Interviewer: The target is a STAS/SEC14 domain-containing protein from Bacteroidota: MKLLFEHDKADLYFNQETNSIELIWKKYQDADTYKLLFTKGIEFLKDFGATGWLSDIRKEGVVGPSSSRWLQDEAIPKAIGYGLSRIAVVMDSDIFKQVYVGSINKKTENKMMNHFDSLENARDWLALSNTTLENA

The starting minibinder is: PTQEDIEILQEFIKQLQIAISLFKQQDLNEKDLELNAERLRQFKAEAENDIREAGFSDSDPLVVEIRKLLEEAKKVIEKKLAEVRARNS

The predicted pose of the binder on its target:
């Protein structure tokens, strides 16, 4: 796994085993930092040809509707255009995180997004897209 | 305020209603309740910032409803937190 970008609030990685960009939140962020980290991560997704995305949001601050709408309307469609096919979210029992993730998942009707309580389970799920092509 | 600003406030209302329902349903421990109290403060700050930046009146029905739901969510968390702390004392 390769560190791509180090920031006070979050780090970005490329995981070659899952062909995924990983955004690991470490501290509360504001809306500008939220947009910055996702924008950089999506450029890395394009540059590496990644098809998966993992966000660990257990230490992320709350994400309001304005940031969530930007993610849904602008960021996710751009990432899909670059080849994104699966989004894994690592989260705990935070009620506001459940609401945030639920609002995004409701809008993605093709079930490209799942949530997990551990990095291991999220990475296992993302790895499935790399193993299904042997039967072609 | 724009149509987009109105839709953002409507989404705040929807998310608060869902959060209140989840708070009432889930059996949260003291640590989780304290975490969610902090998250509610952050959520309130986001809502108040968006209200101010968009120029909504304090008397706007959407603003009134958001503030009512924020207070309701706060009361639900505080009540559950007091119950958990009393049980542990």
């Amino acid at each position: 796994m390769k560190l791509l970008f180090e920031h006070d609030k979050a780090d970005l990685y490329f995981n070659q085993e899952t062909n995924s960009i990983e955004l690991i939140w470490k501290k509360y962020q504001d809306a500008d930092t939220y947009k910055l980290l996702f924008t950089k991560g999506i450029e890395f997704l394009k540059d590496f040809g990644a098809t998966g995305w993992l966000s660990d949001i257990r230490k992320e601050g709350v994400v309001g509707p304005s940031s969530s709408r930007w993610l849904q309307d602008e960021a996710i469609p751009k990432a899909i255009g670059y080849g994104l096919s699966r989004i894994a979210v690592v989260m705990d029992s935070d009620i506001f995180k459940q609401v945030y993730v639920g609002s995004i998942n409701k809008k993605t009707e093709n079930k490209m997004m799942n949530h997990f309580d551990s990095l291991e389970n999220a990475r296992d799920w993302l790895a499935l897209s790399n193993t299904t092509l042997e039967n072609a | 305020p724009t149509q987009e600003d109105i839709e953002i406030l409507q989404e705040f209302i929807k998310q608060l209603q869902i959060a209140i329902s989840l708070f009432k349903q889930q059996d949260l421990n003291e640590k989780d309740l304290e975490l969610n109290a902090e998250r509610l403060r952050q959520f309130k700050a986001e809502a108040e910032n968006d209200i101010r930046e968009a120029g909504f009146s304090d008397s706007d029905p959407l603003v009134v409803e958001i503030r009512k739901l924020l207070e309701e969510a706060k009361k639900v968390i505080e009540k559950k937190l007091a119950e958990v702390r009393a049980r542990n004392s």

Designer: The structures and binding outcomes here are computed predictions, not assay measurements.

Interviewer: The first trial puts tyrosine in place of both Gln15 and Phe23 in the binder's first helix. Gln15 touches target Val99, and Phe23 touches target Ile95 and Phe96. Can I order this without worrying about losing binding?

Designer: No, predicted binding drops. Tyr15 keeps its contact, but Tyr23 loses target Phe96 and binder Gln26 loses target Ile95. Poorer coverage of that hydrophobic pair may be the cost. The start remains the working design.

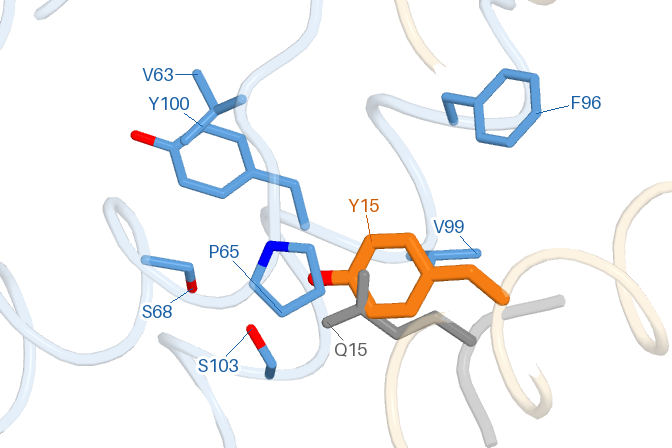
Tyrosine (orange) in place of binder Gln15 (gray), with target residues including Val99 in blue. Each close-up shows one of several predicted models, with close polar atoms joined by dashes; the discussion ignores those that don't recur across predictions.

Interviewer: What's the verdict on tyrosine in place of Ile8, which rests against target Pro65 and Arg69, with isoleucine in place of second-helix Glu38, which grazes target Tyr28?

Designer: Unfavourable, with much weaker predicted binding. The variant cannot be placed reliably, so its contacts are unknown. Tyrosine may be too bulky there.

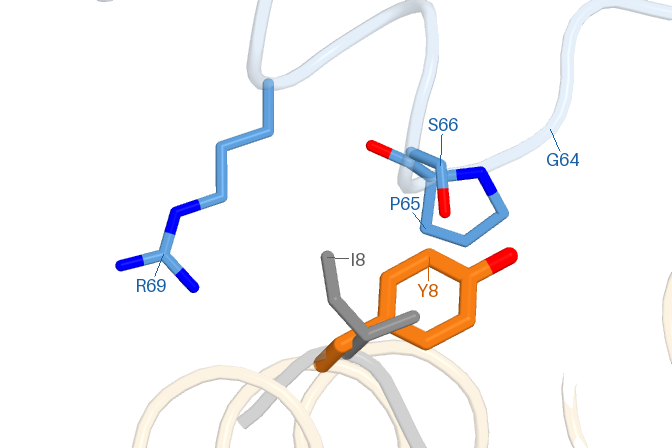
Tyrosine in place of Ile8, overlaid on the earlier pose near target Pro65 and Arg69.

Interviewer: Binder Gln15 touches target Val99, and second-helix Asp32 hydrogen-bonds to target Ser93. Does asparagine in place of Gln15, with glutamate in place of Asp32, make a stronger binder?

Designer: No, it is predicted to be about equivalent. Asn15 still reaches Val99, while Glu32 only brushes Ser93, suggesting that hydrogen bond is dispensable. Neither mutation is kept.

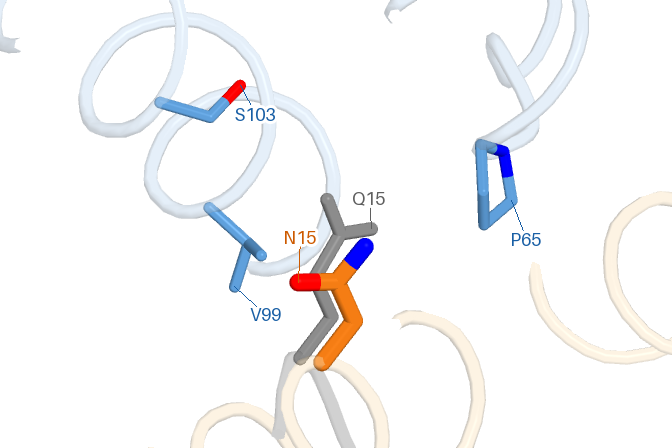
Asparagine in place of Gln15, near target Pro65, Val99 and Ser103.

Interviewer: Next, glutamate in place of Asp32 comes with glutamine in place of Asn36, which touches target Ile95 and bonds to its backbone. Does that sacrifice binding strength?

Designer: No, predicted strength improves, and both join the working design. Gln36 keeps those contacts and adds packing and a hydrogen bond with target Asp94, while binder Ile8 gains target Ser66. Glu32 again only brushes Ser93, so glutamine's longer reach plausibly helps, though it is not tested alone.

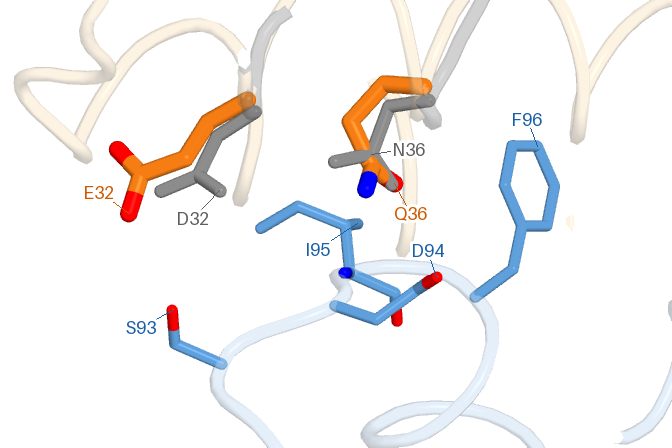
Glutamine in place of Asn36 and glutamate in place of Asp32, near target Ser93, Asp94 and Ile95.

Interviewer: On the second helix, Arg39 forms a salt bridge with target Asp94 and contacts target Tyr28, Glu60, Val62 and Phe96. Asp50 grazes target Ser66. Does lysine in place of Arg39, with arginine in place of Asp50, disrupt association?

Designer: Yes, modelled association weakens. Lys39 keeps the salt bridge but loses Tyr28, and Arg50 hydrogen-bonds to Ser66. Either lysine's fit or the larger, oppositely charged residue at 50 could be responsible.

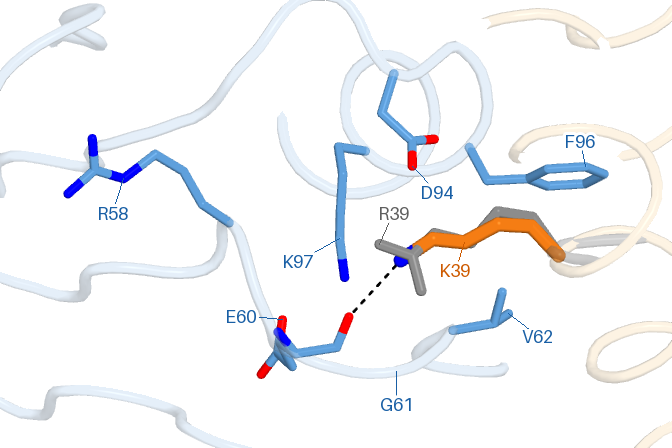
Lysine in place of Arg39, near target Glu60, Asp94 and Lys97.

Interviewer: Can I safely order leucine in place of Gln15, beside target Val99, with glutamine in place of second-helix Phe43, which lies against target Val62 and Phe96?

Designer: No, binding is expected to fall sharply. Leu15 retains Val99, but Gln43 loses target Val62, as does binder Arg39, and binder Gln42 loses its backbone bond there. A polar amide probably suits this greasy patch poorly.

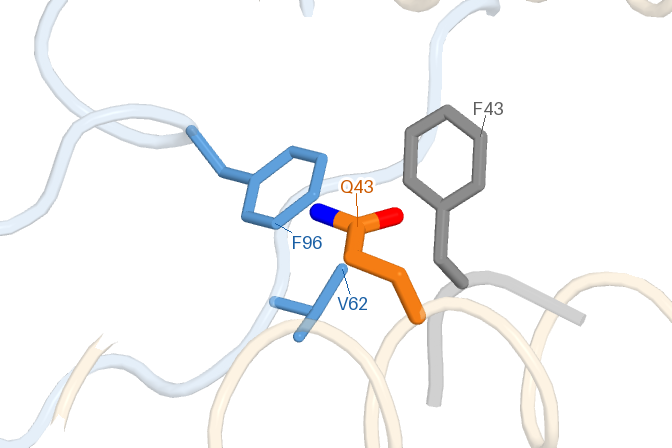
Glutamine in place of Phe43, near target Val62 and Phe96.

Interviewer: What's the verdict on asparagine in place of Gln36, which bonds to target Asp94 and Ile95, plus methionine in place of Phe43, on that same greasy patch?

Designer: Strongly unfavourable in the prediction. Met43 keeps both partners. Asn36 bonds to the backbone of target Ser93 and Ile95 but no longer to Asp94. That loss may matter, though the two mutations' effects cannot be separated.

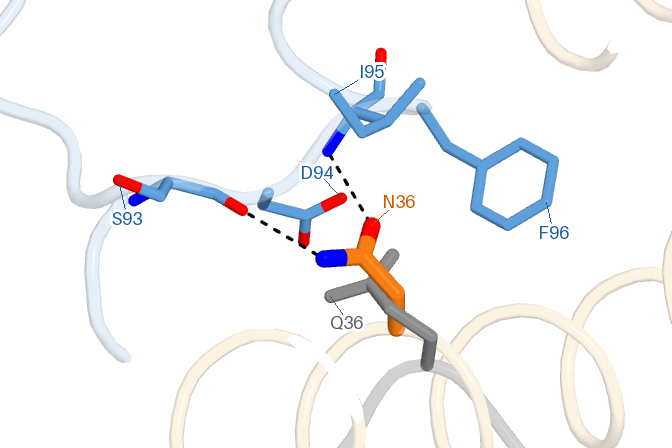
Asparagine in place of Gln36, near target Ser93, Asp94 and Ile95.

Interviewer: Binder Glu7 and Arg39 form salt bridges with target Arg69 and Asp94, respectively. Is a variant with glutamine in place of Glu7 and serine in place of Arg39 stronger than the working design?

Designer: Yes, it is predicted to be stronger, and both carry forward. Each salt bridge becomes a hydrogen bond, and Ser39 still touches target Phe96. Serine also removes a positive charge near target Lys97, so reduced repulsion may contribute.

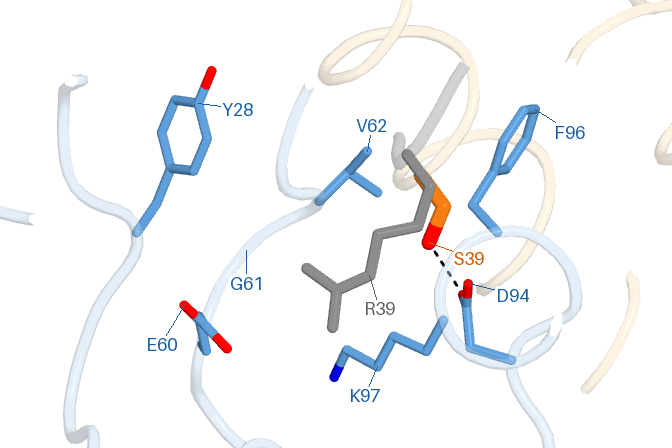
Serine in place of Arg39, near target Asp94, Phe96 and Lys97.

Interviewer: Binder Phe23 covers target Ile95 and Phe96, while Gln42 touches target Tyr28 and bonds to target Val62's backbone. Does lysine in place of Phe23, with valine in place of Gln42, sacrifice strength?

Designer: Yes, the predicted loss is large, and no dependable binding arrangement emerges. Chemistry suggests why: lysine brings charge to a hydrophobic surface, and valine's side chain cannot hydrogen-bond.

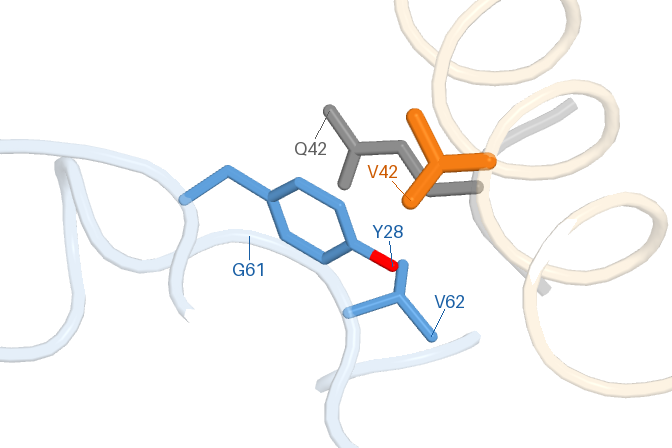
Valine in place of Gln42, overlaid on the earlier pose near target Tyr28 and Val62.

Interviewer: First-helix Glu11 and Phe12 both lean on target Pro65. Does leucine in place of Glu11, with glutamate in place of Phe12, disrupt association?

Designer: Yes, severely, according to the prediction. Both still touch Pro65, and Leu11 adds target Arg69. Contacts alone don't explain the drop, but shielding a charged glutamate from water against proline could be costly.

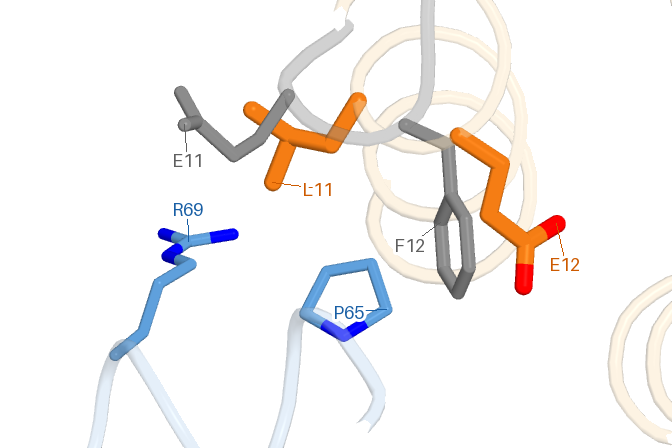
Leucine in place of Glu11 and glutamate in place of Phe12, near target Pro65 and Arg69.

Interviewer: Can I order aspartate in place of Glu11, beside target Pro65, and arginine in place of Ser39, beside target Asp94 and Phe96, without losing binding?

Designer: No, expect weaker binding. Asp11 and Arg39 make salt bridges with target Arg69 and Asp94, but binder Gln7 and Glu46 lose hydrogen bonds to target Arg69 and Tyr28. Positive charge also returns beside target Lys97. Those costs may outweigh the bridges.

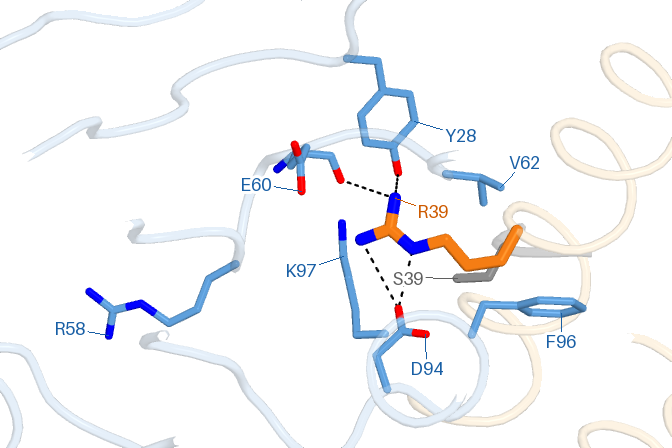
Arginine in place of Ser39, near target Tyr28, Asp94 and Lys97.

Interviewer: What's the verdict on valine in place of Gln15, against target Val99, and leucine in place of Phe23, against target Ile95 and Phe96?

Designer: Neutral. Predicted binding is about unchanged, and neither is kept. Val15 holds Val99, while Leu23 touches only Ile95. Reaching Phe96 from here therefore seems optional, at least with a nonpolar side chain.

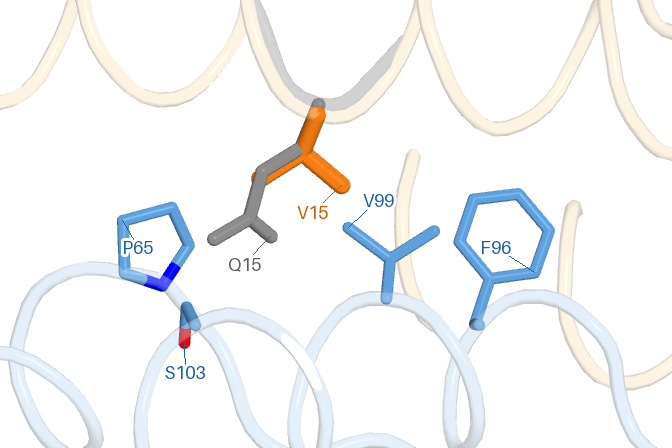
Valine in place of Gln15, near target Phe96 and Val99.

Interviewer: Is the binder stronger with methionine in place of Phe12, on target Pro65, and asparagine in place of Gln36, on target Asp94 and Ile95?

Designer: No, it is modelled as weaker. Met12 keeps Pro65, while Asn36 again trades the Asp94 bond for one to target Ser93's backbone. Binder Glu46 also loses its bond to target Tyr28. The repeat suggests that position 36 benefits from glutamine's length.

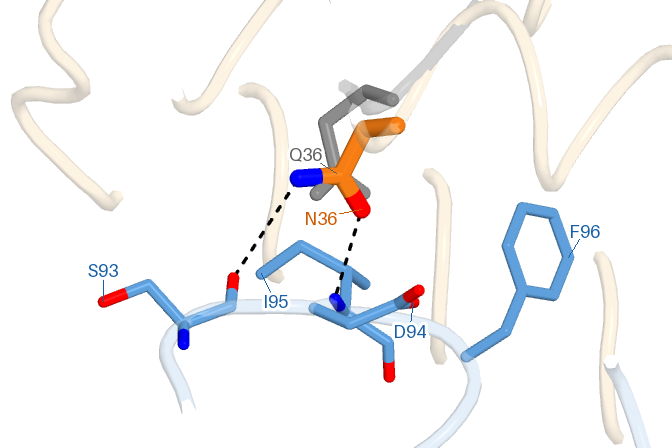
Asparagine in place of Gln36, beside target Ser93 through Phe96.

Interviewer: First-helix Ala19 touches target Phe96, and Phe43 touches target Val62 and Phe96. Does isoleucine in place of Ala19, with methionine in place of Phe43, sacrifice strength?

Designer: No, computed strength improves, and both enter the working design. Ile19 spans target Ile95, Phe96 and Val99, and Met43 keeps both partners. Binder Glu46 and Asp50 gain contacts with target Tyr28 and Ser66, although binder Glu11 and Ile18 lose theirs. Isoleucine may fill spare room while flexible methionine adjusts.

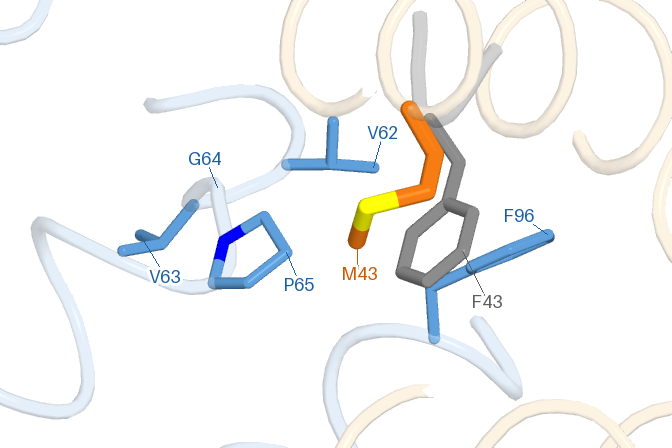
Methionine in place of Phe43, near target Val62 and Phe96.

Interviewer: Binder Ser39 and Asp50 hydrogen-bond to target Asp94 and Ser66, respectively. Does tyrosine in place of Ser39, with phenylalanine in place of Asp50, disrupt association?

Designer: Yes, predicted association suffers greatly. The rings touch those partners without hydrogen-bonding, and binder Gln36 loses its bond to target Ile95's backbone. Tyr39 adds target Gly61 and Val62, but extra bulk apparently cannot replace the polar contacts.

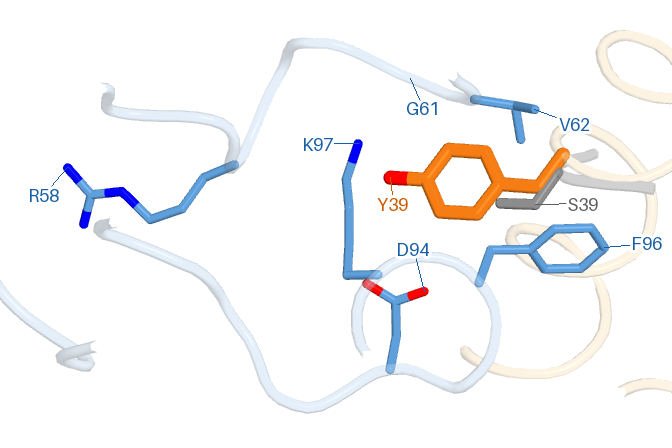
Tyrosine in place of Ser39, near target Gly61, Val62 and Asp94.

Interviewer: At those same hydrogen-bonding positions, can I safely order lysine in place of Ser39 and tyrosine in place of Asp50?

Designer: No, predicted binding falls steeply. Lys39 forms a salt bridge with target Asp94 but sits near target Lys97, and Tyr50 merely rests on target Ser66. Binder Gln36 and Glu46 each lose a hydrogen bond. Repulsion and lost bonds may both contribute.

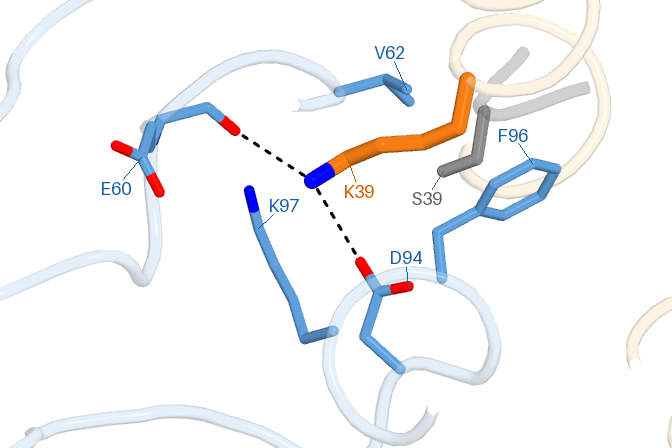
Lysine in place of Ser39, near target Asp94 and Lys97.

Interviewer: What's the verdict on glutamate in place of Gln42, which contacts target Tyr28 and Val62, with tyrosine in place of Met43, on target Val62 and Phe96?

Designer: Unfavourable, with weaker predicted binding. Both keep their partners, but binder Ile8 loses packing against target Pro65, and binder Glu46 against target Tyr28 and Gly64. The added charge or bulk may unsettle neighbouring contacts.

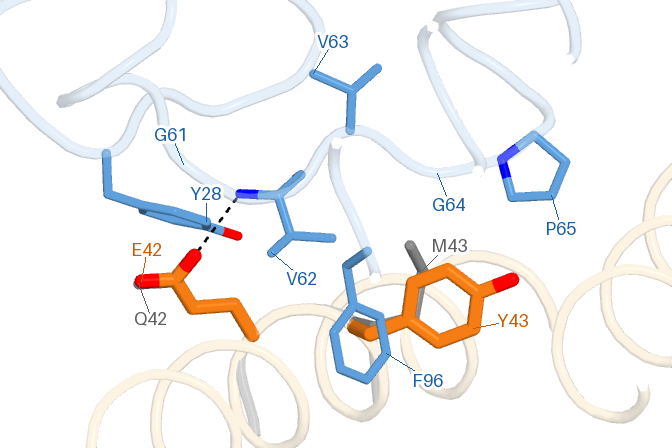
Glutamate in place of Gln42 and tyrosine in place of Met43, near target Tyr28, Val62 and Phe96.

Interviewer: Second-helix Leu35 skims target Asp92 and Asp94, and Leu40 meets target Phe96. Does phenylalanine in place of each make a stronger binder?

Designer: No, a far weaker one is predicted. Phe35 lies against Asp94 and Phe40 against Phe96, while binder Gln36 and Glu46 lose their bonds to target Asp94 and Tyr28. The rings may crowd the interface.

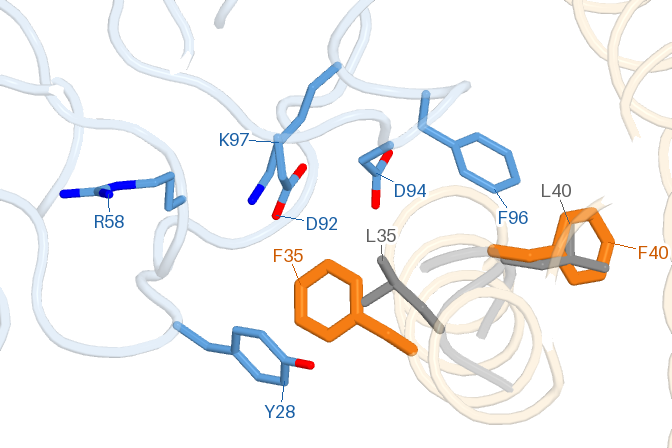
Phenylalanine in place of Leu35 and Leu40, near target Asp92, Asp94 and Phe96.

Interviewer: Binder loop residue Gln26 touches target Ile95, and Met43 touches target Val62 and Phe96. Does leucine in place of each sacrifice strength?

Designer: Yes, a great deal in the prediction. Both leucines keep those contacts, binder Gln36 gains target Phe96, and binder Glu46 loses packing against target Tyr28. These small shifts don't explain so large a drop.

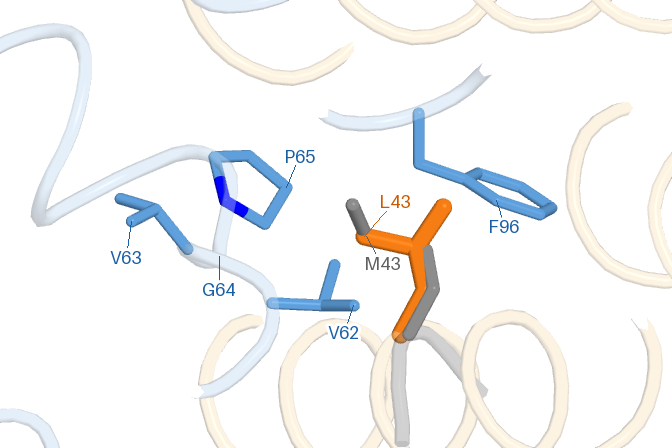
Leucine in place of Met43, near target Val62 and Phe96.

Interviewer: Which design is best overall?

Designer: The one carrying Gln7, Ile19, Glu32, Gln36, Ser39 and Met43, predicted to bind far better than the start: PTQEDIQILQEFIKQLQIIISLFKQQDLNEKELELQAESLRQMKAEAENDIREAGFSDSDPLVVEIRKLLEEAKKVIEKKLAEVRARNS

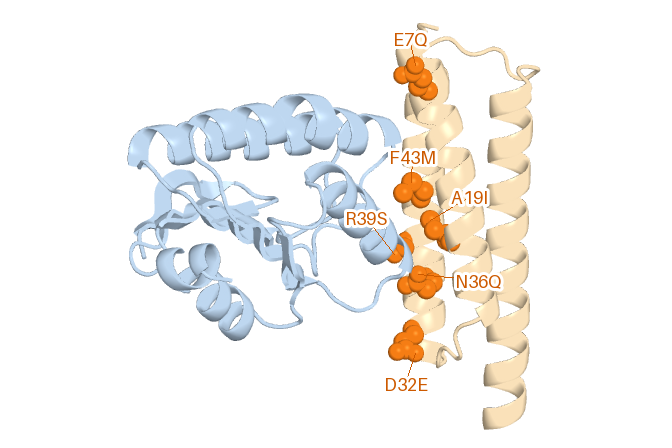
The final complex, with the target pale blue, the binder pale orange and mutated side chains as orange spheres.

Interviewer: What does this target want from a binder?

Designer: The predictions favour hydrophobic cover with well-placed hydrogen bonds, although paired mutations leave individual credit uncertain. Binder Ile19, Leu22, Phe23, Leu40 and Met43 cover the target patch formed by Val62, Ile95, Phe96 and Val99, while binder Ile8 and Phe12 cover target Pro65.

Around that core, they favour glutamine at 36 and a small serine at 39 for target Asp94, and glutamine at 7 for target Arg69. Binder Gln42, Glu46 and Asp50 supply hydrogen bonds to target Val62, Tyr28 and Ser66, respectively. Position 15 appears fairly tolerant.

They disfavour charged or polar replacements at binder positions 12, 23 and 43, positive charge near target Lys97, and aromatic rings at binder positions 8, 35, 39, 40 and 50. Even a new salt bridge tends to accompany weaker predicted binding when existing hydrogen bonds are lost.